The target was a HicB family protein from Frankiaceae, possibly a single domain of the full protein. Its site combined a strand, a neighbouring helix and adjoining loops, offering backbone groups, aromatic and aliphatic side chains, and several acidic residues. The binder was a nanobody of 115 residues, numbered sequentially rather than by an antibody scheme.

Target sequence: MSASPGVAGTARLISMERAARLTAVVTHEGDWYVARALEVEVTSQGASVEESLANLREALELYFEDQPFPVTAADGPIVAPLDIRLSA

Starting nanobody: QVQLQESGGGLVQPGGSLRLSCAASGSISSIYQVGWYRQPPGKQREWVATILLSGRTSYADSVKGRFAISRDNAKNTVYLQMNDLKPEDTAVYYCNAFRRGGISWGQGTQVTVSS

Predicted complex (target, then binder):
Amino acid sequence: MSASPGVAGTARLISMERAARLTAVVTHEGDWYVARALEVEVTSQGASVEESLANLREALELYFEDQPFPVTAADGPIVAPLDIRLSA
Amino acid sequence: QVQLQESGGGLVQPGGSLRLSCAASGSISSIYQVGWYRQPPGKQREWVATILLSGRTSYADSVKGRFAISRDNAKNTVYLQMNDLKPEDTAVYYCNAFRRGGISWGQGTQVTVSS
């Protein structure tokens, strides 16, 4: 087999890697953190914010091995605080 | 839907061992992460150990070297092997599963370490 086919060289020139962006929200629960994606219903836990996000990333990558990646808006979701009134 | 049932708790002397089981039923292939947590008497629930679908594990500092989390996919069960148990390990132990569609929790199993 030729080591120089355009196919092999083309594959190296054309990235086979697909980068994708998703948005995560992290909450502090007990002495652990829960990270959840907004675009798909996947969550993970970690002992720190950083670990919870790393674990979520791993879970999402495994999830998408057998699930279609959703079409997302270019600017992604907007996260905003809301002030509300509550009964006393 | 995923249902979780812990078992294997009990009374043990300090220095002893127990193995907890977290048996899952339902859509087990949708589980990406299983964790063990514990709630000591009068205290908040705290994290103990995690196993990812990849097999990577992590542990709270208080249990490193004494506890080991493992998974048997054929039995849809995650284990927590607890060695060198101490009175401070007394707690209700819960497992949970992070899955597509949410987090499922078990009902808990009591572990009491007392002489």

Every structure and binding outcome here came from prediction, and none was measured.

In the starting model, the nanobody's CDR2 lay along the target helix, from Glu51 to Leu62. CDR1 and CDR3 reached the target strand at Thr43 to Gln45 and the helix at Tyr63, while framework residues gathered around target Trp32. Each candidate carried one substitution in the nanobody and was compared with the parent sequence, meaning the best design up to that point.

## Candidate 1: Gly102

With tyrosine in place of Gly102, the variant was predicted to be a far worse binder than the parent sequence. This CDR3 glycine had only grazed target Thr43, and the variant could not be placed reliably on the target. The loop may have needed glycine's flexibility or lacked room for a ring.

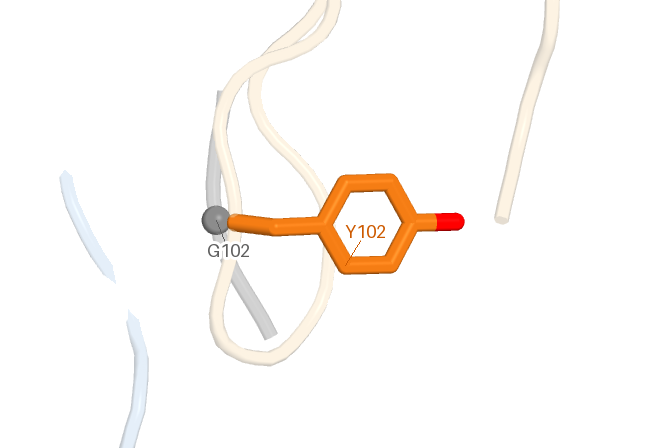
Tyrosine in place of Gly102, laid onto the parent's pose, with the old residue gray, the new one orange, and no target residue (blue in these close-ups) near enough to draw. Each close-up shows one of several predicted models, with close polar atoms joined by dashes; the text goes by what most predictions agree on, which may be fewer bonds.

## Candidate 2: Leu52

Once phenylalanine was introduced in place of Leu52 in CDR2, the predicted interaction weakened. Leucine had rested against target Asn55, and the ring reached Glu58 too. However, the nanobody shifted. Its Gln33 lost hydrogen bonds to target Gln45, and its Tyr37 left target Trp32 to bond with Gln45. In this pose, the extra bulk apparently cost more elsewhere than it gained locally.

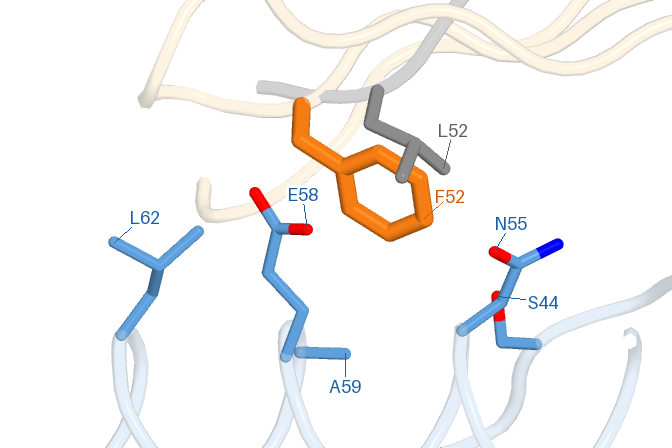
Phenylalanine in place of Leu52, with target Asn55, Glu58, Ala59 and Leu62.

## Candidate 3: Phe98

Against the parent sequence, threonine in place of Phe98 likely lost on predicted binding. The CDR3 ring had covered target Val34, Thr43, Ser44 and Gln45. Threonine kept the contact with Thr43 and hydrogen-bonded to Gln45. Binder Tyr37 and Asn96 also gained bonds to Gln45, while Gln33 and Thr50 lost theirs. This exchange of partners seemingly failed to repay the lost packing.

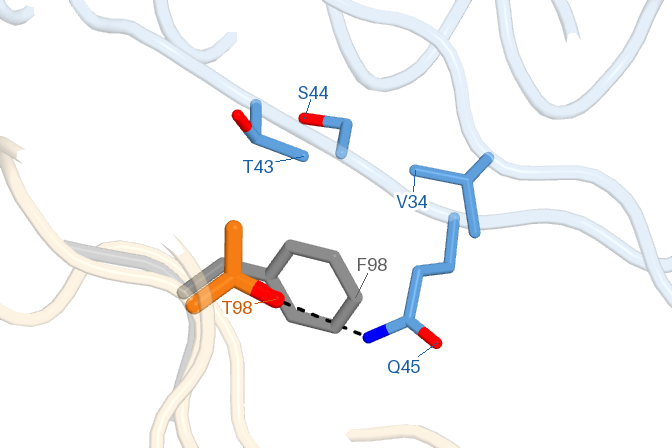
Threonine in place of Phe98, with target Val34, Thr43, Ser44 and Gln45.

## Candidate 4: Ser54

The variant with lysine in place of Ser54 was modelled as a better binder than the parent sequence. The CDR2 serine had hydrogen-bonded to target Glu58, whereas lysine only brushed Glu58 and Leu62. Those contacts did not explain the gain, although a positive charge plausibly suited this glutamate-rich helix. The variant became the parent sequence.

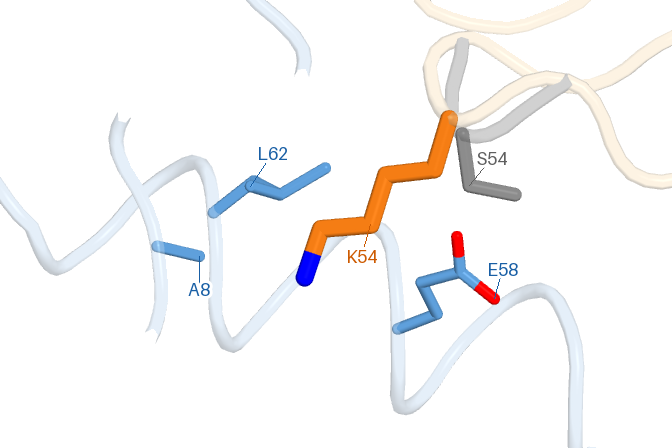
Lysine in place of Ser54, with the old binder laid onto the new pose, near target Glu58 and Leu62.

## Candidate 5: Leu53

With phenylalanine in place of Leu53, the predicted interaction was essentially unaltered. The ring turned a glancing CDR2 contact with target Leu62 into firmer packing, and binder Gln33 and Trp105 gained contacts with target Ser44 and Trp32, respectively. The added contact brought no evident benefit, and leucine stayed.

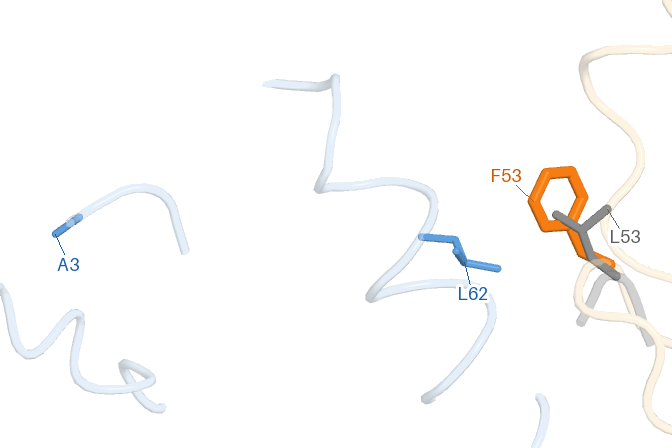
Phenylalanine in place of Leu53, with target Ala3 and Leu62.

## Candidate 6: Ile103

Phenylalanine in place of Ile103 likely lost to the parent sequence on computed binding. The CDR3 isoleucine had skimmed target Thr43, and the ring made only faint contact with Thr43 and Val34. Such marginal contacts left the loss unexplained.

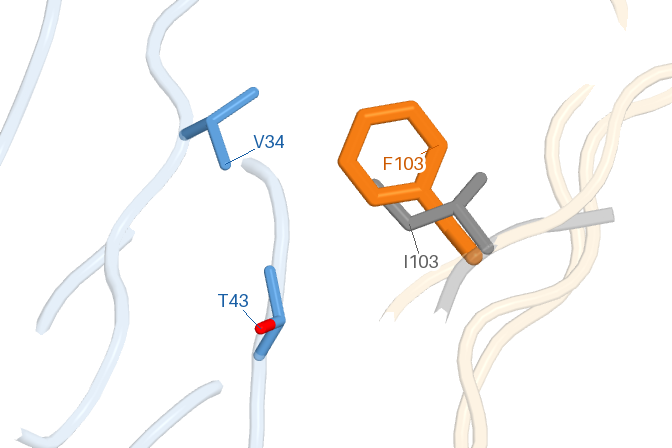
Phenylalanine in place of Ile103, with target Val34 and Thr43.

## Candidate 7: Phe98

The variant with leucine in place of Phe98 was expected to bind far worse than the parent sequence. Phenylalanine had lain across target Thr43, Ser44 and Gln45, but leucine yielded no dependable model of the complex. Hydrophobicity alone was apparently insufficient here, perhaps because a branched side chain fitted the strand less well than a flat ring.

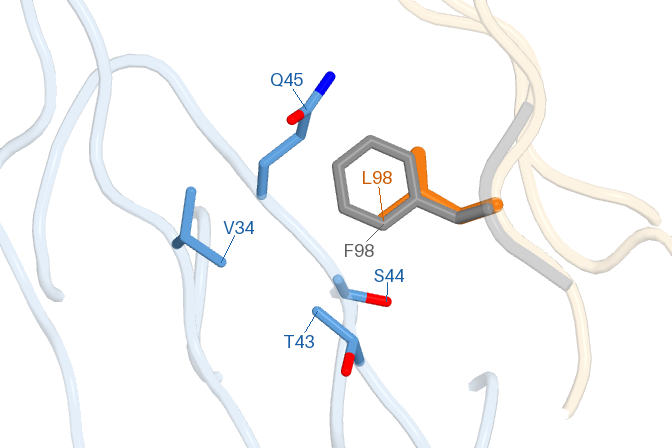
Leucine in place of Phe98, with target Val34, Thr43, Ser44 and Gln45.

## Candidate 8: Phe98

Once asparagine stood in place of Phe98, the predicted interaction strengthened. The ring's packing gave way to a hydrogen bond with the backbone of target Thr43, and the nanobody repositioned. Its Gln33 left target Gln45, bonded to the Thr43 backbone as well, and settled against Ser44. Its Tyr32 gained contact with target Leu62.

An amide can both donate and accept hydrogen bonds, which suits exposed strand backbone. Threonine had not made this bond and leucine's side chain could not, so the gain probably reflected specific polar geometry and the accompanying shift. Asn98 joined Lys54 in the parent sequence.

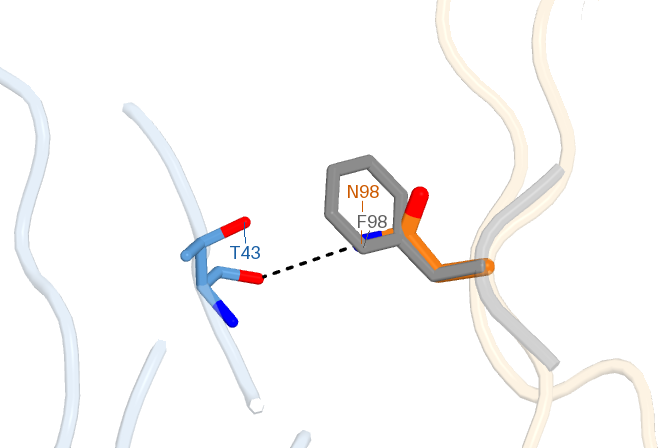
Asparagine in place of Phe98, with the old binder laid onto the new pose, beside target Thr43.

## Candidate 9: Tyr59

Threonine in place of Tyr59 likely tied with the parent sequence on predicted binding. This CDR2 tyrosine had only brushed target Ala47 and Glu51, and threonine kept a light touch on Ala47. The ring seemed to contribute little, and the substitution was not carried forward.

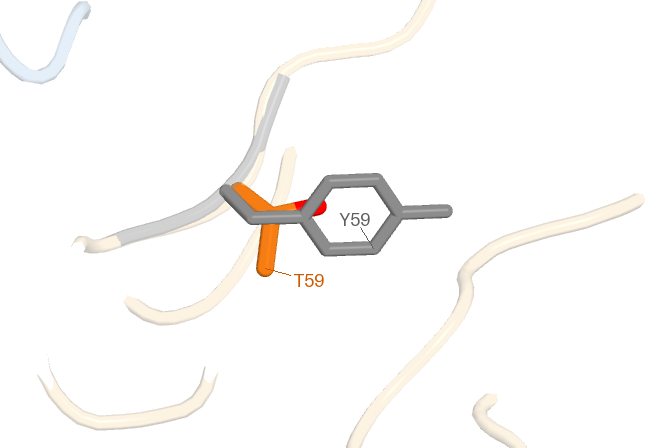
Threonine in place of Tyr59, with no target residue close enough to draw.

## Candidate 10: Arg100

With methionine in place of Arg100, the nanobody was modelled as a far worse binder. The CDR3 arginine had both leaned on target Tyr63 and hydrogen-bonded to its backbone, but methionine kept only the packing. The pose shifted, binder Tyr32 lost target Leu62, and binder Gln33 moved from the target's Thr43 backbone to that of Gln45. Arginine's polar tip probably anchored the arrangement, and its charge may have suited the nearby acidic residues.

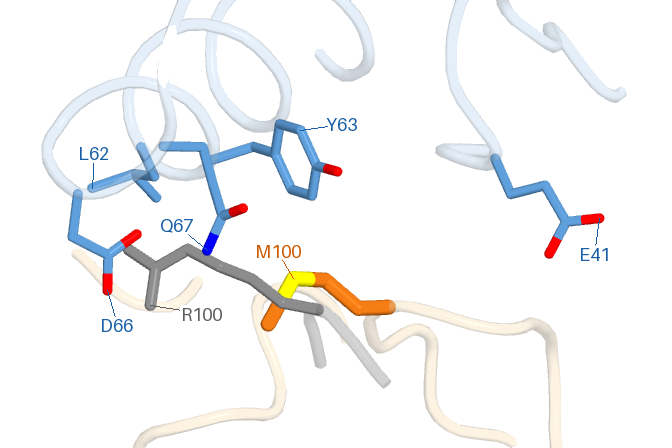
Methionine in place of Arg100, with target Glu41, Tyr63, Asp66 and Gln67.

## Candidate 11: Ile103

When threonine was introduced in place of Ile103, the computed interaction stayed about the same. Isoleucine's faint contact with target Thr43 disappeared, and threonine found no consistent partner. This position thus tolerated a smaller β-branched residue, though it had not tolerated a ring in the earlier parent. Isoleucine was retained.

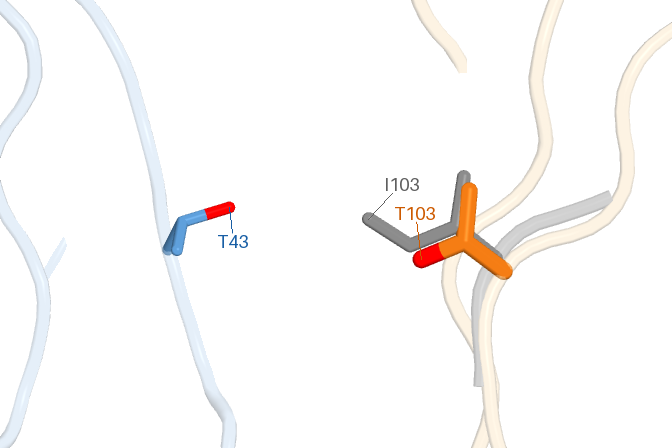
Threonine in place of Ile103, with target Thr43.

## Candidate 12: Lys54

Against the parent sequence, tryptophan in place of Lys54 likely lost on predicted binding. In the current pose, lysine lay against target Leu62 and formed a salt bridge with Glu65. Tryptophan spread over Glu58, Glu61 and Leu62 but gave up the bridge. A neutral ring was presumably a poorer match than a positive charge for this acidic surface.

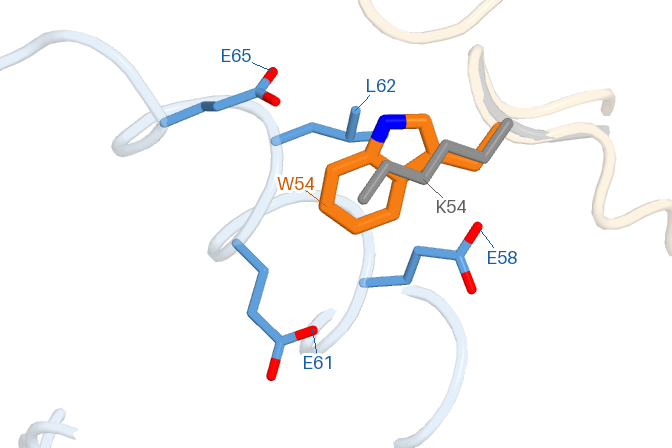
Tryptophan in place of Lys54, with target Glu58, Glu61, Leu62 and Glu65.

## Candidate 13: Leu53

The variant with isoleucine in place of Leu53 was predicted to bind about as well as the parent sequence. Both side chains rested on target Leu62. Together with the phenylalanine result, this suggested that the contact accepted varied hydrophobic shapes. Leucine stayed.

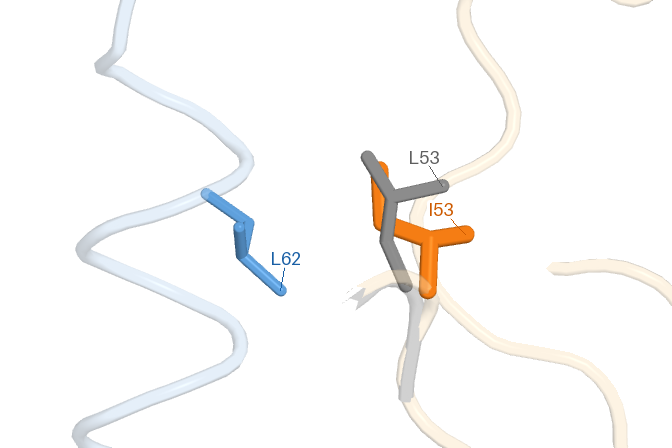
Isoleucine in place of Leu53, with target Leu62.

## Candidate 14: Lys54

With arginine in place of Lys54, the modelled interaction persisted with little change. Arginine preserved the packing against target Leu62 but lacked the salt bridge to Glu65. That particular bridge therefore seemed dispensable. A long, positive side chain near the helix's glutamates better accounted for lysine and arginine faring alike while serine and tryptophan trailed lysine. Lysine was kept.

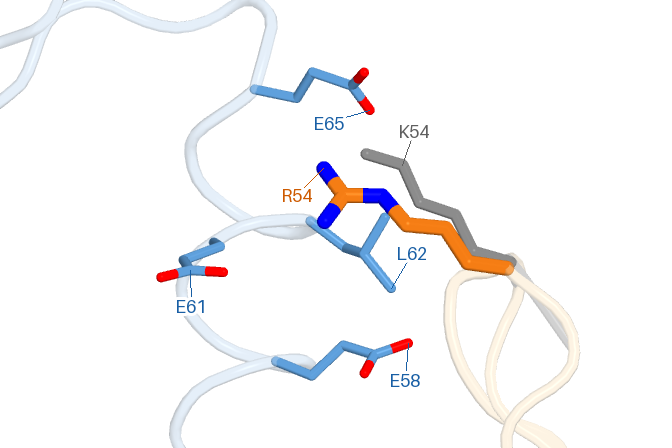
Arginine in place of Lys54, with target Glu58, Glu61, Leu62 and Glu65.

## Candidate 15: Leu52

Phenylalanine in place of Leu52, now tested alongside Lys54 and Asn98, likely tied on predicted binding. Leucine by this stage contacted target Asn55, Glu58, Ala59 and Leu62, and the ring met the same residues. Binder Arg56 gained a hydrogen bond to target Asn55, while binder Thr50 lost its bond to target Gln45 and Gln33 its packing on target Ser44. The newer pose apparently accommodated a ring that had been costly before. Leucine remained.

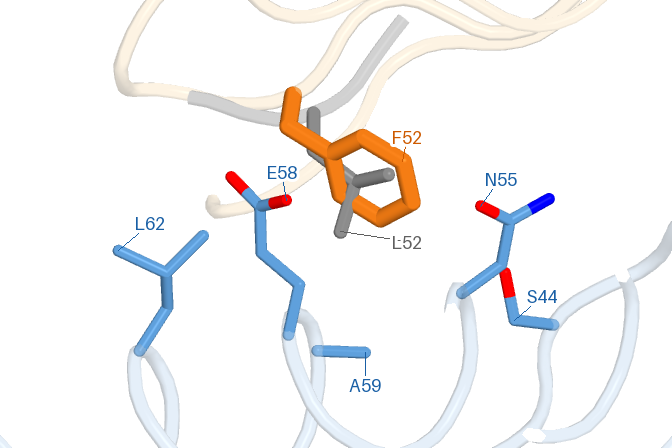
Phenylalanine in place of Leu52 in the later parent, with target Asn55, Glu58, Ala59 and Leu62.

## Candidate 16: Gln33

The variant with alanine in place of Gln33 was computed to be a far worse binder than the parent sequence. This CDR1 glutamine had hydrogen-bonded to the target's Thr43 backbone and to Ser44, against which it also packed. Alanine made no lasting contact. Although binder Tyr32 picked up a bond to the Thr43 backbone, binder Leu52 lost target Ala59 and Leu62, and binder Ser58 lost its bond to target Glu51. Gripping the strand apparently also helped seat CDR2 on the helix.

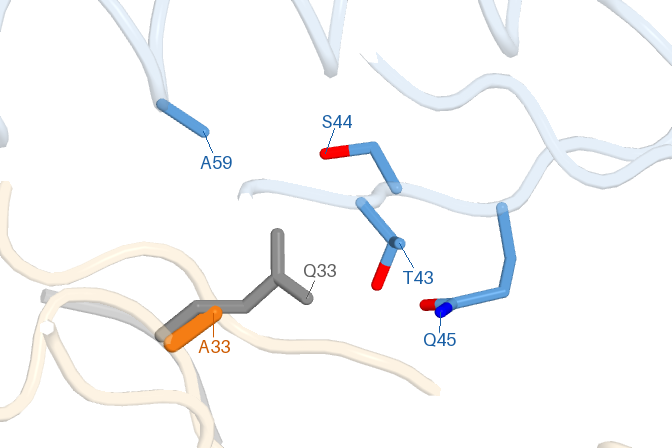
Alanine in place of Gln33, with target Thr43, Ser44, Gln45 and Ala59.

## Candidate 17: Leu52

Once glycine was put in place of Leu52, the predicted interaction weakened sharply. Leucine had spanned the target helix from Asn55 to Leu62, and without it no convincing pose emerged. Removing the side chain probably left a gap against the helix and may have loosened CDR2.

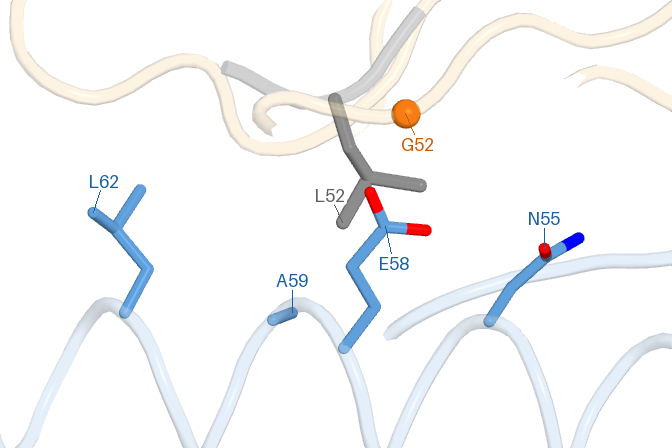
Glycine in place of Leu52, with target Asn55, Glu58, Ala59 and Leu62.

## Candidate 18: Ser58

Glycine in place of Ser58 likely lost by a wide margin on predicted binding. The CDR2 serine had hydrogen-bonded to target Glu51 and Asn55 while nestling against Glu51. The variant's position on the target was left uncertain. The missing hydroxyl was a plausible cause, though glycine's added flexibility could also have contributed.

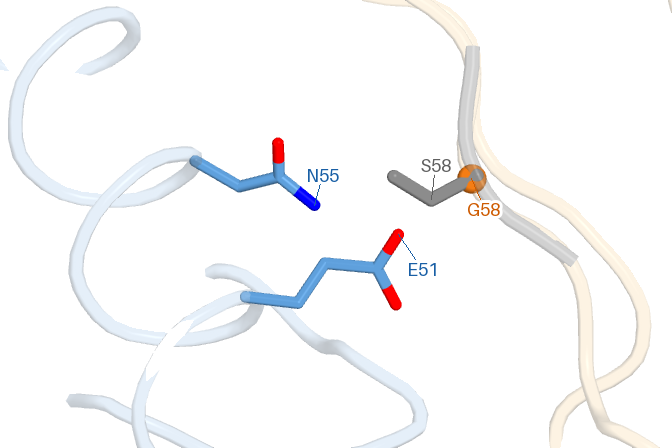
Glycine in place of Ser58, laid onto the parent's pose, with target Glu51 and Asn55.

## Candidate 19: Tyr32

With arginine in place of Tyr32, the variant was expected to be a far worse binder than the parent sequence. The CDR1 ring had sat among target Val42, Ala59, Leu62 and Tyr63, and arginine produced no trustworthy complex. Burying a charge in this hydrophobic patch was probably costly, despite the target's many acidic residues.

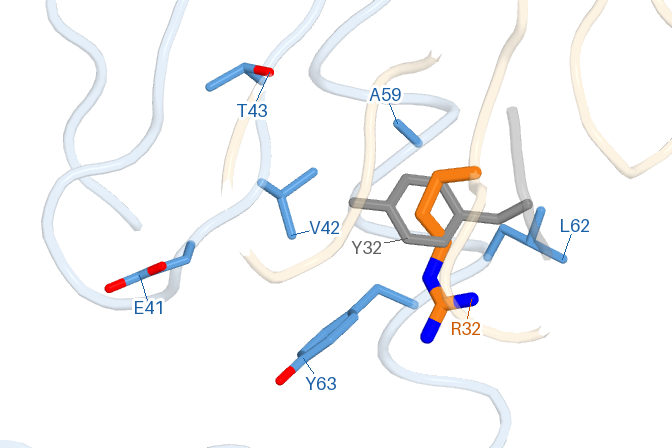
Arginine in place of Tyr32, with target Val42, Ala59, Leu62 and Tyr63.

## The resulting design

The best design overall was candidate 8, carrying lysine in place of Ser54 and asparagine in place of Phe98. It was predicted to bind far better than the starting nanobody, with moderate confidence in the modelled interface.

Final nanobody: QVQLQESGGGLVQPGGSLRLSCAASGSISSIYQVGWYRQPPGKQREWVATILLKGRTSYADSVKGRFAISRDNAKNTVYLQMNDLKPEDTAVYYCNANRRGGISWGQGTQVTVSS

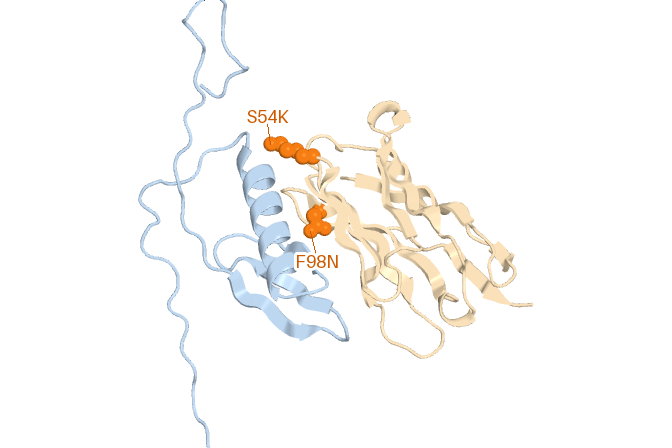
The final complex, with the target pale blue, the nanobody pale orange, and the substituted side chains as orange spheres.

## What the target wanted

Along the target strand, the predictions favored amides at binder positions 33 and 98, both bonding to the Thr43 backbone. At the hydrophobic patch, they favored the ring of binder Tyr32, with binder Arg100 nearby holding the backbone of target Tyr63.

Along the helix, they favored a substantial hydrophobic residue at binder position 52, lysine or arginine at 54, and serine at 58 to engage target Glu51 and Asn55. Binder position 53 accepted leucine, isoleucine or phenylalanine, and positions 59 and 103 tolerated threonine. The binder's Arg56 salt bridge to target Glu58 and its framework contacts with target Trp32 and Gln45 completed the interface but were never tested by substitution.

The predictions argued against trimming binder Gln33, Leu52 or Ser58, placing a charge at 32, removing the polar tip at 100, or using leucine or threonine at 98. Large rings also fared poorly at 54, 102 and 103, and nowhere did adding an aromatic side chain improve predicted binding.